Minibinder variants against the fibronectin type-III domain of receptor-type tyrosine-protein phosphatase beta

An asparagine stands out at this binding site, a polar loop residue at the edge of a sheet rich in valine, leucine and isoleucine. It belongs to the target, a fibronectin type-III domain of human receptor-type tyrosine-protein phosphatase beta. All structures and binding effects described here are model predictions, and experiments might show something different.

Target sequence: QVTDLHVANQGMTSSLFTNWTQAQGDVEFYQVLLIHENVVIKNESISSETSRYSFHSLKSGSLYSVVVTTVSGGISSRQVVVEGRT

Starting binder sequence: SAREVLRAYLREPDSPRGIAEIYSLLEAGAPVLERAAEGVDDPEELERGLAAFERFVEKNPADSPRKRRRNEAFREAFERAIERARERRRRQ

Co-folded model of the target and the binder:
């Protein structure tokens, strides 16, 4: 599934920048979730050709969890979760 | 697999990973959950999973009638799975 999931604020107080190594195999798309205090704030479906995604307008100084899921055939595969702080 | 996803969810249902796992199962649908749950022998584990699902729904409420119906179907599938696990334990 995806590997090397990395999340960083890159010096910004209200953004998180996410990147990963593309999953091998037959990937239909990636689902990217942003979670804060058990609330799914963002749920995005992005192209299988993409290996990064950025979140903006976030609460500063806050801990978020980013989940990247590889979707193929309508079934989610192994999820990768990394925490990031704005 | 759906079974592996369910197991991961039940281990840490209120964690960010658990939320992602239940979200994934919700998207896959109630029949998928029900089939995966046949591999869970402990009905109390499933009961705790349903309670956590209710907490997830409280924090992430359905924003359409379709999602409300989907959540209801999911809850019902949990309840059926729990009863079947109770029956399996009785036979042992």
């Amino acid at each position: 599934q995806v590997t090397d999931l990395h999340v960083a604020n890159q010096g910004m107080t209200s953004s998180l920048f996410t990147n990963w190594t593309q999953a091998q195999g037959d990937v239909e798309f990636y689902q990217v979730l942003l979670i804060h205090e058990n609330v799914v704030i963002k749920n995005e479906s992005i192209s299988s050709e993409t290996s990064r995604y950025s979140f903006h307008s976030l609460k500063s100084g806050s801990l978020y969890s980013v989940v990247v899921t590889t979707v193929s055939g309508g079934i989610s595969s192994r999820q990768v979760v990394v925490e990031g702080r704005t | 697999s759906a079974r592996e996803v369910l197991r991961a969810y039940l281990r840490e249902p209120d964690s960010p990973r658990g939320i992602a796992e239940i979200y994934s199962l919700l998207e896959a649908g109630a029949p998928v959950l029900e089939r995966a749950a046949e591999g869970v022998d402990d009905p109390e584990e499933l009961e705790r999973g349903l309670a956590a699902f209710e907490r997830f729904v409280e924090k992430n409420p359905a924003d359409s009638p379709r999602k409300r119906r989907r959540n209801e179907a999911f809850r019902e599938a949990f309840e059926r799975a729990i009863e079947r696990a109770r029956e399996r334990r009785r036979r042992q």

The binder is a 92-residue helical protein that lays helix 2 across the target's strands. Its Pro16, Ile19, Ala20 and Tyr23 supply packing, while Arg17, Glu21 and Ser24 form hydrogen bonds around target Ser76 and Gln79. From a binder loop, Asn60 reaches the backbone of the target's loop asparagine, Asn38, and of nearby Val40. Each design below makes one mutation in the parent sequence, meaning the best binder up to that point.

Design 1. Asn60 to Tyr gives a far poorer predicted binder. In the parent sequence, this loop residue hydrogen-bonds to the backbone of target Asn38 and Val40, and with tyrosine the binder has no reliable placement on the target. A large ring probably cannot reproduce the close polar fit of a small amide. Asn60 stays.

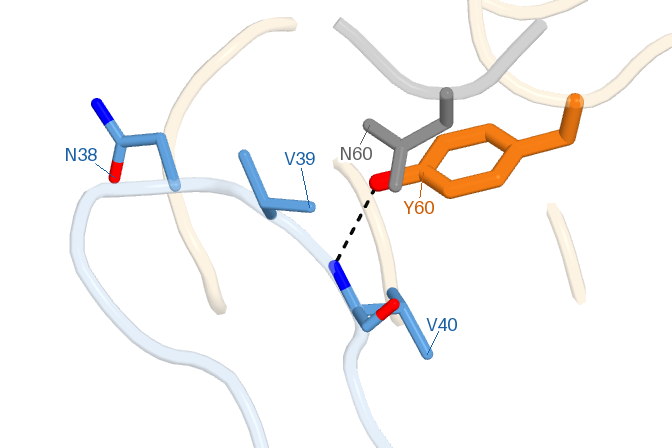
Asn60 to Tyr, with the old side chain in gray, the new one in orange, and target Asn38, Val39 and Val40 in blue. Throughout, dashed lines are the polar contacts of just the one model drawn; the text counts only contacts that most of the models share.

Design 2. Ser24 to Asn leaves predicted affinity about where it was. The serine, on helix 2, hydrogen-bonds to target Ser76, whereas asparagine only grazes target Gln31, Thr69, Ser76 and Gln79. Losing the bond at no clear cost suggests that it contributes little, or that the light contacts make up for it. The mutation is not kept.

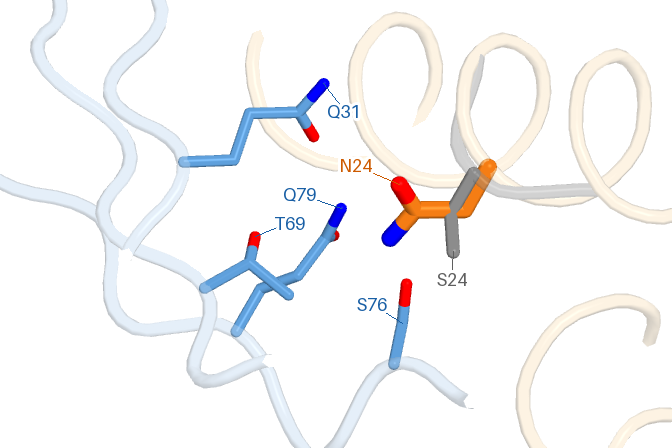
Ser24 to Asn, shown with target Gln31, Thr69, Ser76 and Gln79.

Design 3. With Asn60 to Trp, predicted affinity falls sharply. As with tyrosine, a well-defined complex with hydrogen bonds to the backbone of target Asn38 and Val40 gives way to an uncertain one. The indole can donate a hydrogen bond, but its bulk and geometry seem unsuited to this spot. The parent sequence stands.

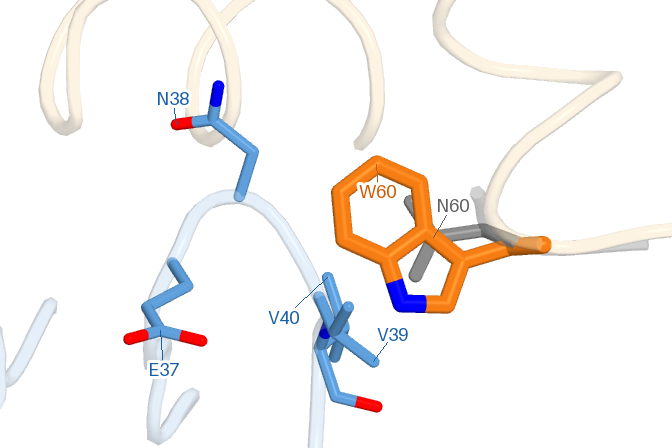
Asn60 to Trp, laid onto the earlier design's pose beside target Glu37, Asn38, Val39 and Val40.

Design 4. Lys59 to Leu makes no clear difference to predicted affinity. At this helix 4 position, both side chains merely brush target Glu37, Asn38 and Val39. Elsewhere, the backbone of binder Asp14 gains a hydrogen bond to target Asn38, and binder Ser24 loses its bond to target Ser76. The positive charge appears dispensable in this setting, but leucine offers no advantage, so Lys59 remains.

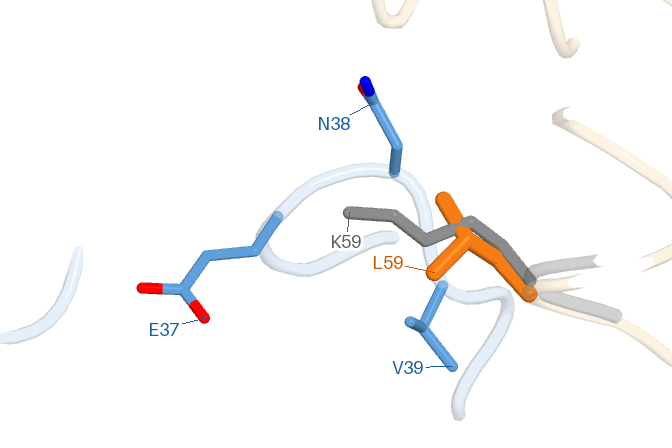
Lys59 to Leu, next to target Glu37, Asn38 and Val39.

Design 5. Glu21 to Asp is predicted to stabilize the complex. Glutamate, on helix 2, bonds to target Gln79 through its backbone, while aspartate does so through its side chain. The charge is unchanged, so the shorter reach may be what positions the carboxylate for the glutamine's amide. Binder Val5 also gains packing against target Ile75 and Ser77, although binder Ala20 loses its backbone bond to Gln79 and binder Tyr23 loses its hold on target Asn43. The benefit may therefore include a small shift of the whole interface. This design becomes the parent sequence.

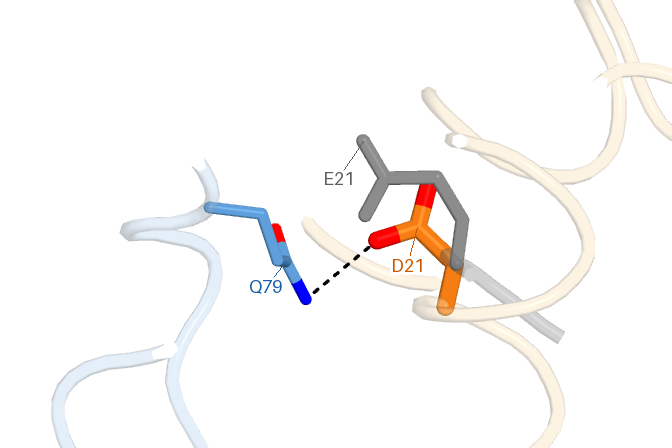
Glu21 to Asp, with target Gln79.

Design 6. Predicted affinity decreases on mutating Lys59 to Arg. In the new parent sequence, lysine rests against target Val39, and arginine lies against target Asn38 instead. Trading a nonpolar partner for a polar one may account for the cost in this background, since the charge is the same. Lys59 is retained.

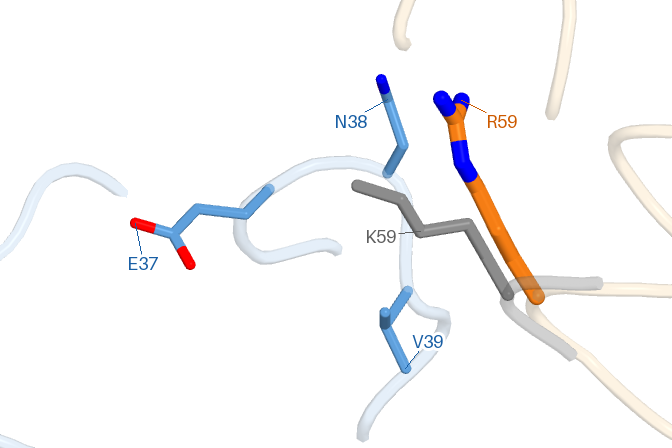
Lys59 to Arg, alongside target Glu37, Asn38 and Val39.

Design 7. Ser24 to Gln is expected to enhance affinity. Serine in the current parent sequence sits against target Ile75. Glutamine keeps that contact and adds a hydrogen bond to the backbone of target Ser76, while binder Lys59 picks up packing with target Asn38. Glutamine is one methylene longer than asparagine, which plausibly lets it lie along the isoleucine and still reach the loop backbone, although asparagine was tried in a different parent. Gln24 is carried forward with Asp21.

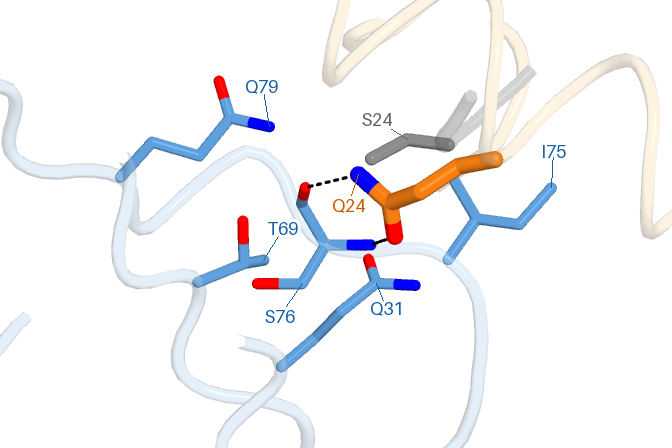
Ser24 to Gln, among target Gln31, Thr69, Ile75, Ser76 and Gln79.

Design 8. Pro16 to Trp is predicted to destabilize the complex severely. Proline, early in helix 2, fits against target Ser65 and Val81, and the tryptophan variant yields no dependable bound structure. A likely reason is that the helix passes too close to the sheet here to admit an indole. The mutation is dropped.

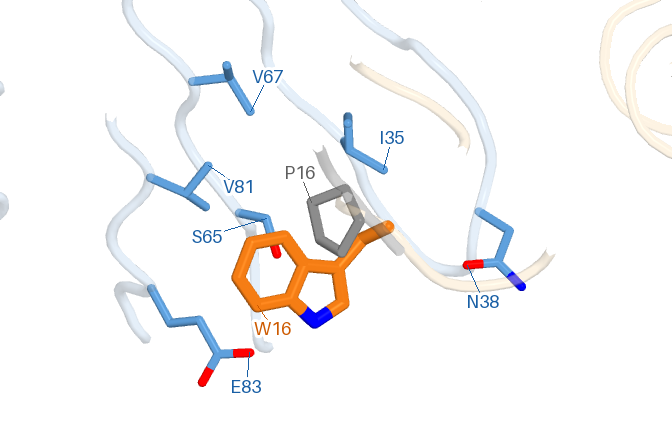
Pro16 to Trp, with target Ile35, Asn38, Ser65, Val67, Val81 and Glu83.

Design 9. Ile19 to Arg makes a much poorer predicted binder. Isoleucine on helix 2 nestles against target Ile35 and Asn38, but with arginine the binder's position on the target becomes uncertain. Burying a long, charged side chain against a nonpolar residue such as Ile35 is generally costly, and that may be the problem here. Ile19 stays.

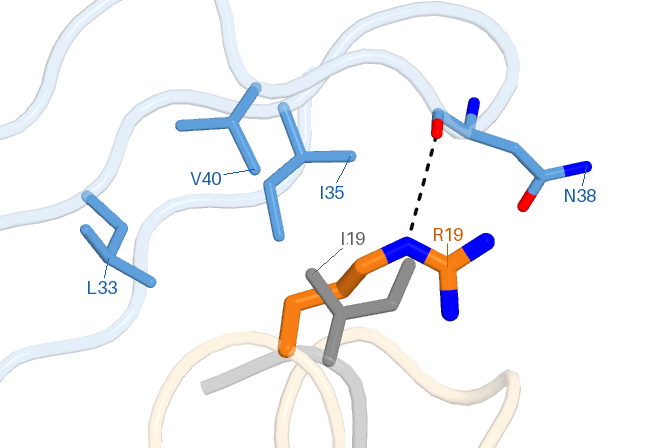
Ile19 to Arg, facing target Leu33, Ile35, Asn38 and Val40.

Design 10. After Val5 to Leu, predicted affinity holds roughly steady. Valine on helix 1 meets target Ile75, Ser76 and Ser77, and leucine keeps the contacts with Ile75 and Ser77. Binder Gln24 leaves target Ile75 to pack against target Thr69 and bond to target Gln31, and binder Tyr23 gains contact with target Leu33. The target loop seems to accept either aliphatic side chain, with the rearrangements cancelling out. The parent sequence keeps Val5.

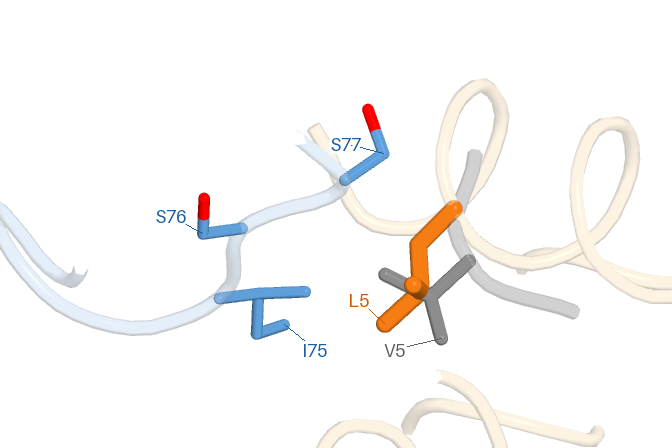
Val5 to Leu, beside target Ile75, Ser76 and Ser77.

Design 11. Lys59 to Gln is expected to reduce affinity. Lysine now packs against both target Asn38 and Val39, and glutamine only skims them. The longer run of methylenes in lysine may provide a packing surface that the shorter amide lacks. The mutation is set aside.

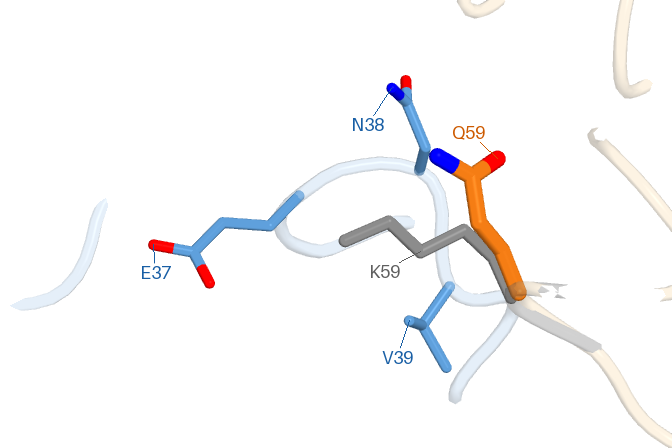
Lys59 to Gln, near target Glu37, Asn38 and Val39.

Design 12. Predicted affinity falls steeply with Asn60 to Asp. The hydrogen bonds to the backbone of target Asn38 and Val40 give way to packing against target Val39, and binder Lys59 loses its contact with Asn38. Aspartate has nearly the shape of asparagine, so bulk cannot explain this result. Its carboxylate cannot donate a hydrogen bond and would be repelled by backbone carbonyls, which points to the amide NH2 as an important feature. Asn60 is retained.

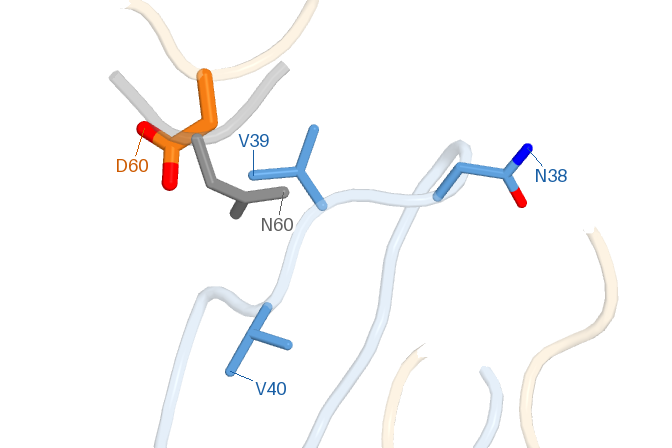
Asn60 to Asp, with target Asn38, Val39 and Val40.

Design 13. Leu25 to Asp is predicted to destabilize the complex greatly. The leucine, on helix 2, has only a glancing contact with target Ile75, and aspartate has no consistent target contact. The larger changes lie nearby, where binder Val5 loses target Ile75 and Ser77, and binder Gln24 also loses Ile75. A new bond from Gln24 to target Thr69 and packing of binder Tyr23 against target Leu33 do not compensate. Leucine may support the arrangement of helices 1 and 2, a role that a charged residue with low helix propensity would fill poorly. Leu25 stays.

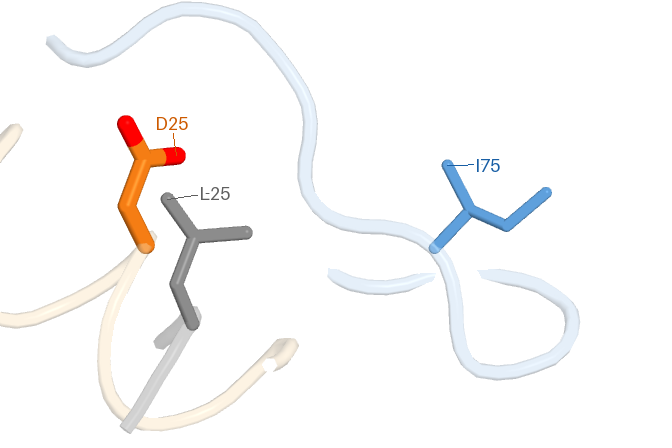
Leu25 to Asp, shown with target Ile75.

Design 14. With Asn60 to Met, predicted affinity decreases. Methionine lies against target Val39 and Val40 but gives up the backbone hydrogen bonds to Asn38 and Val40. Binder Lys59 also loses target Asn38, while binder Tyr23 gains target Leu33. The penalty is milder than for aspartate or the aromatics, perhaps because a flexible, uncharged chain recovers some of the loss through packing. The parent sequence is unchanged.

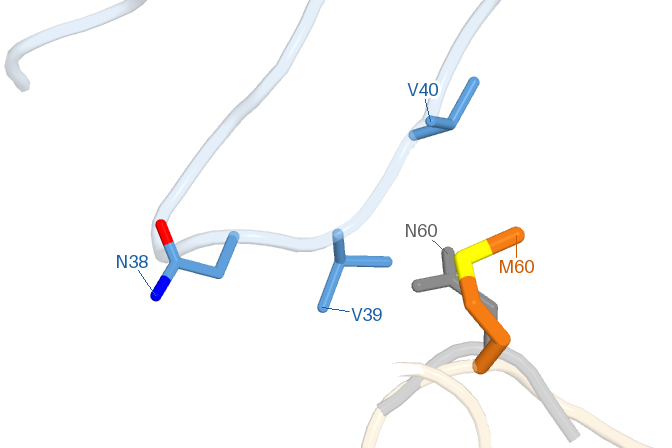
Asn60 to Met, alongside target Asn38, Val39 and Val40.

Design 15. Pro16 to Val yields about as good a predicted binder as the parent sequence. Valine meets the same target residues, Ser65 and Val81, though binder Lys59 loses its packing with target Val39. Set beside the tryptophan result, this suggests that compact size matters more here than the proline ring itself. Pro16 remains.

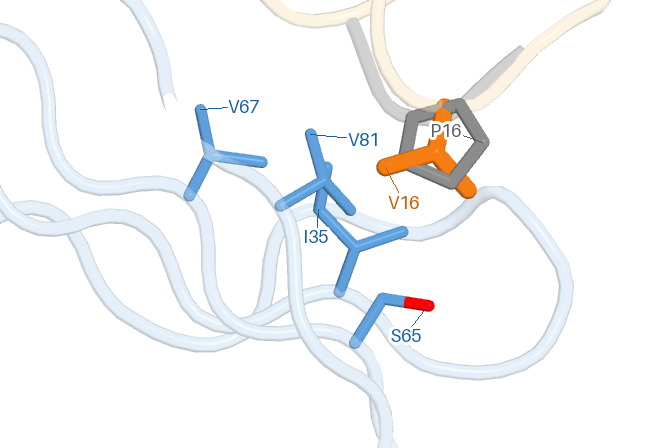
Pro16 to Val, facing target Ile35, Ser65, Val67 and Val81.

Design 16. On mutating Tyr23 to Val, predicted affinity rises. In the model of this parent sequence, the helix 2 tyrosine lies against target Val40 and Asn43 and hydrogen-bonds to Asn43. Valine packs against target Leu33 instead, and binder Glu27 takes over the bond to Asn43. The smaller residue may suit the aliphatic surface while leaving room for the glutamate, one helical turn away, to do the polar work. Val23 joins the parent sequence.

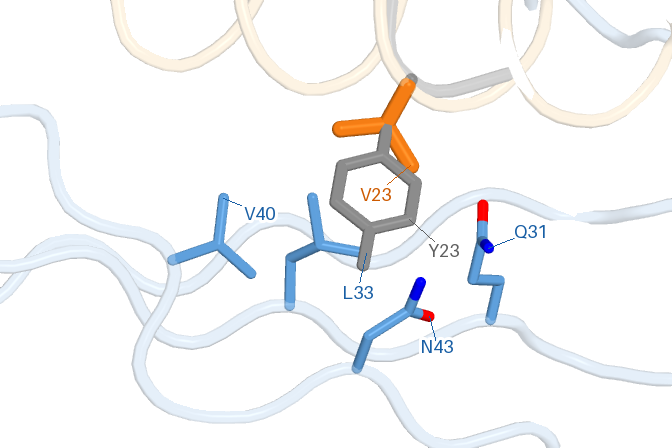
Tyr23 to Val, among target Gln31, Leu33, Val40 and Asn43.

Design 17. Lys59 to Arg, made in this newer parent sequence, leaves predicted affinity essentially unchanged. Lysine contacts target Asn38 and Val39, and arginine keeps only Asn38. The Val39 contact is also lost in design 6, where predicted affinity decreases, so these contacts alone do not explain the difference. The mutation is not carried forward.

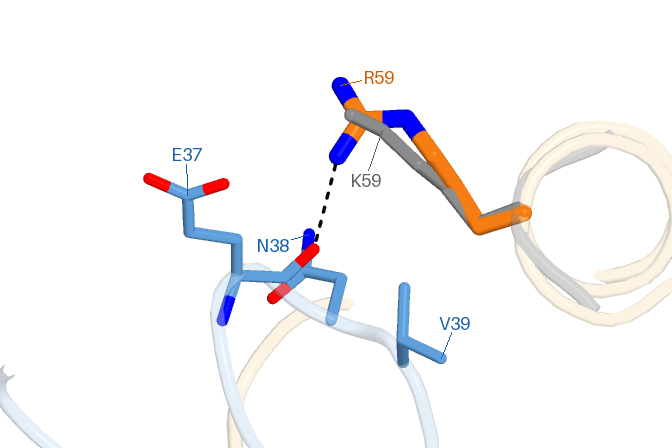
Lys59 to Arg, with target Glu37, Asn38 and Val39.

The best sequence overall is design 16, which combines Glu21 to Asp, Ser24 to Gln and Tyr23 to Val, all on helix 2. It is a far better predicted binder than the start, and its interface is modelled with confidence.

Final binder sequence: SAREVLRAYLREPDSPRGIADIVQLLEAGAPVLERAAEGVDDPEELERGLAAFERFVEKNPADSPRKRRRNEAFREAFERAIERARERRRRQ

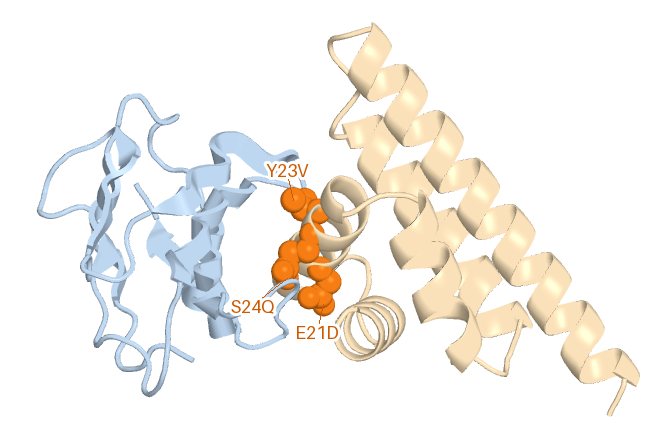
The whole final complex, with the target in pale blue, the binder in pale orange and the side chains that differ from the start as orange spheres.

Against this target, the predictions favor a helix that presents compact nonpolar side chains to the sheet. Binder position 16 takes proline or valine against target Ser65, binder Ile19 covers target Ile35 and Asn38, binder Ala20 meets target Val67, and binder Val23 meets target Leu33. Around this strip, they favor polar residues of suitable reach: binder Arg17 and Asp21 for target Gln79, binder Gln24 for the backbone of target Ser76, and binder Glu27 for target Asn43. The roles of Arg17, Ala20 and Glu27 rest on modelled contacts alone, since none is mutated.

At one edge of the site, target Ile75 is covered by binder Gln24, Ala28 and Val5, where leucine also serves, with binder Leu25 probably supporting them. At the other edge, the backbone of target Asn38 and Val40 is best matched by asparagine at binder position 60, where every substitution tried lowers predicted affinity. Binder position 59 is more forgiving, though nothing tried improves on lysine. The predictions argue against large aromatics at binder positions 16 and 60, against arginine at 19 or aspartate at 25, and against giving up the amide at 60, even for an acid of the same shape.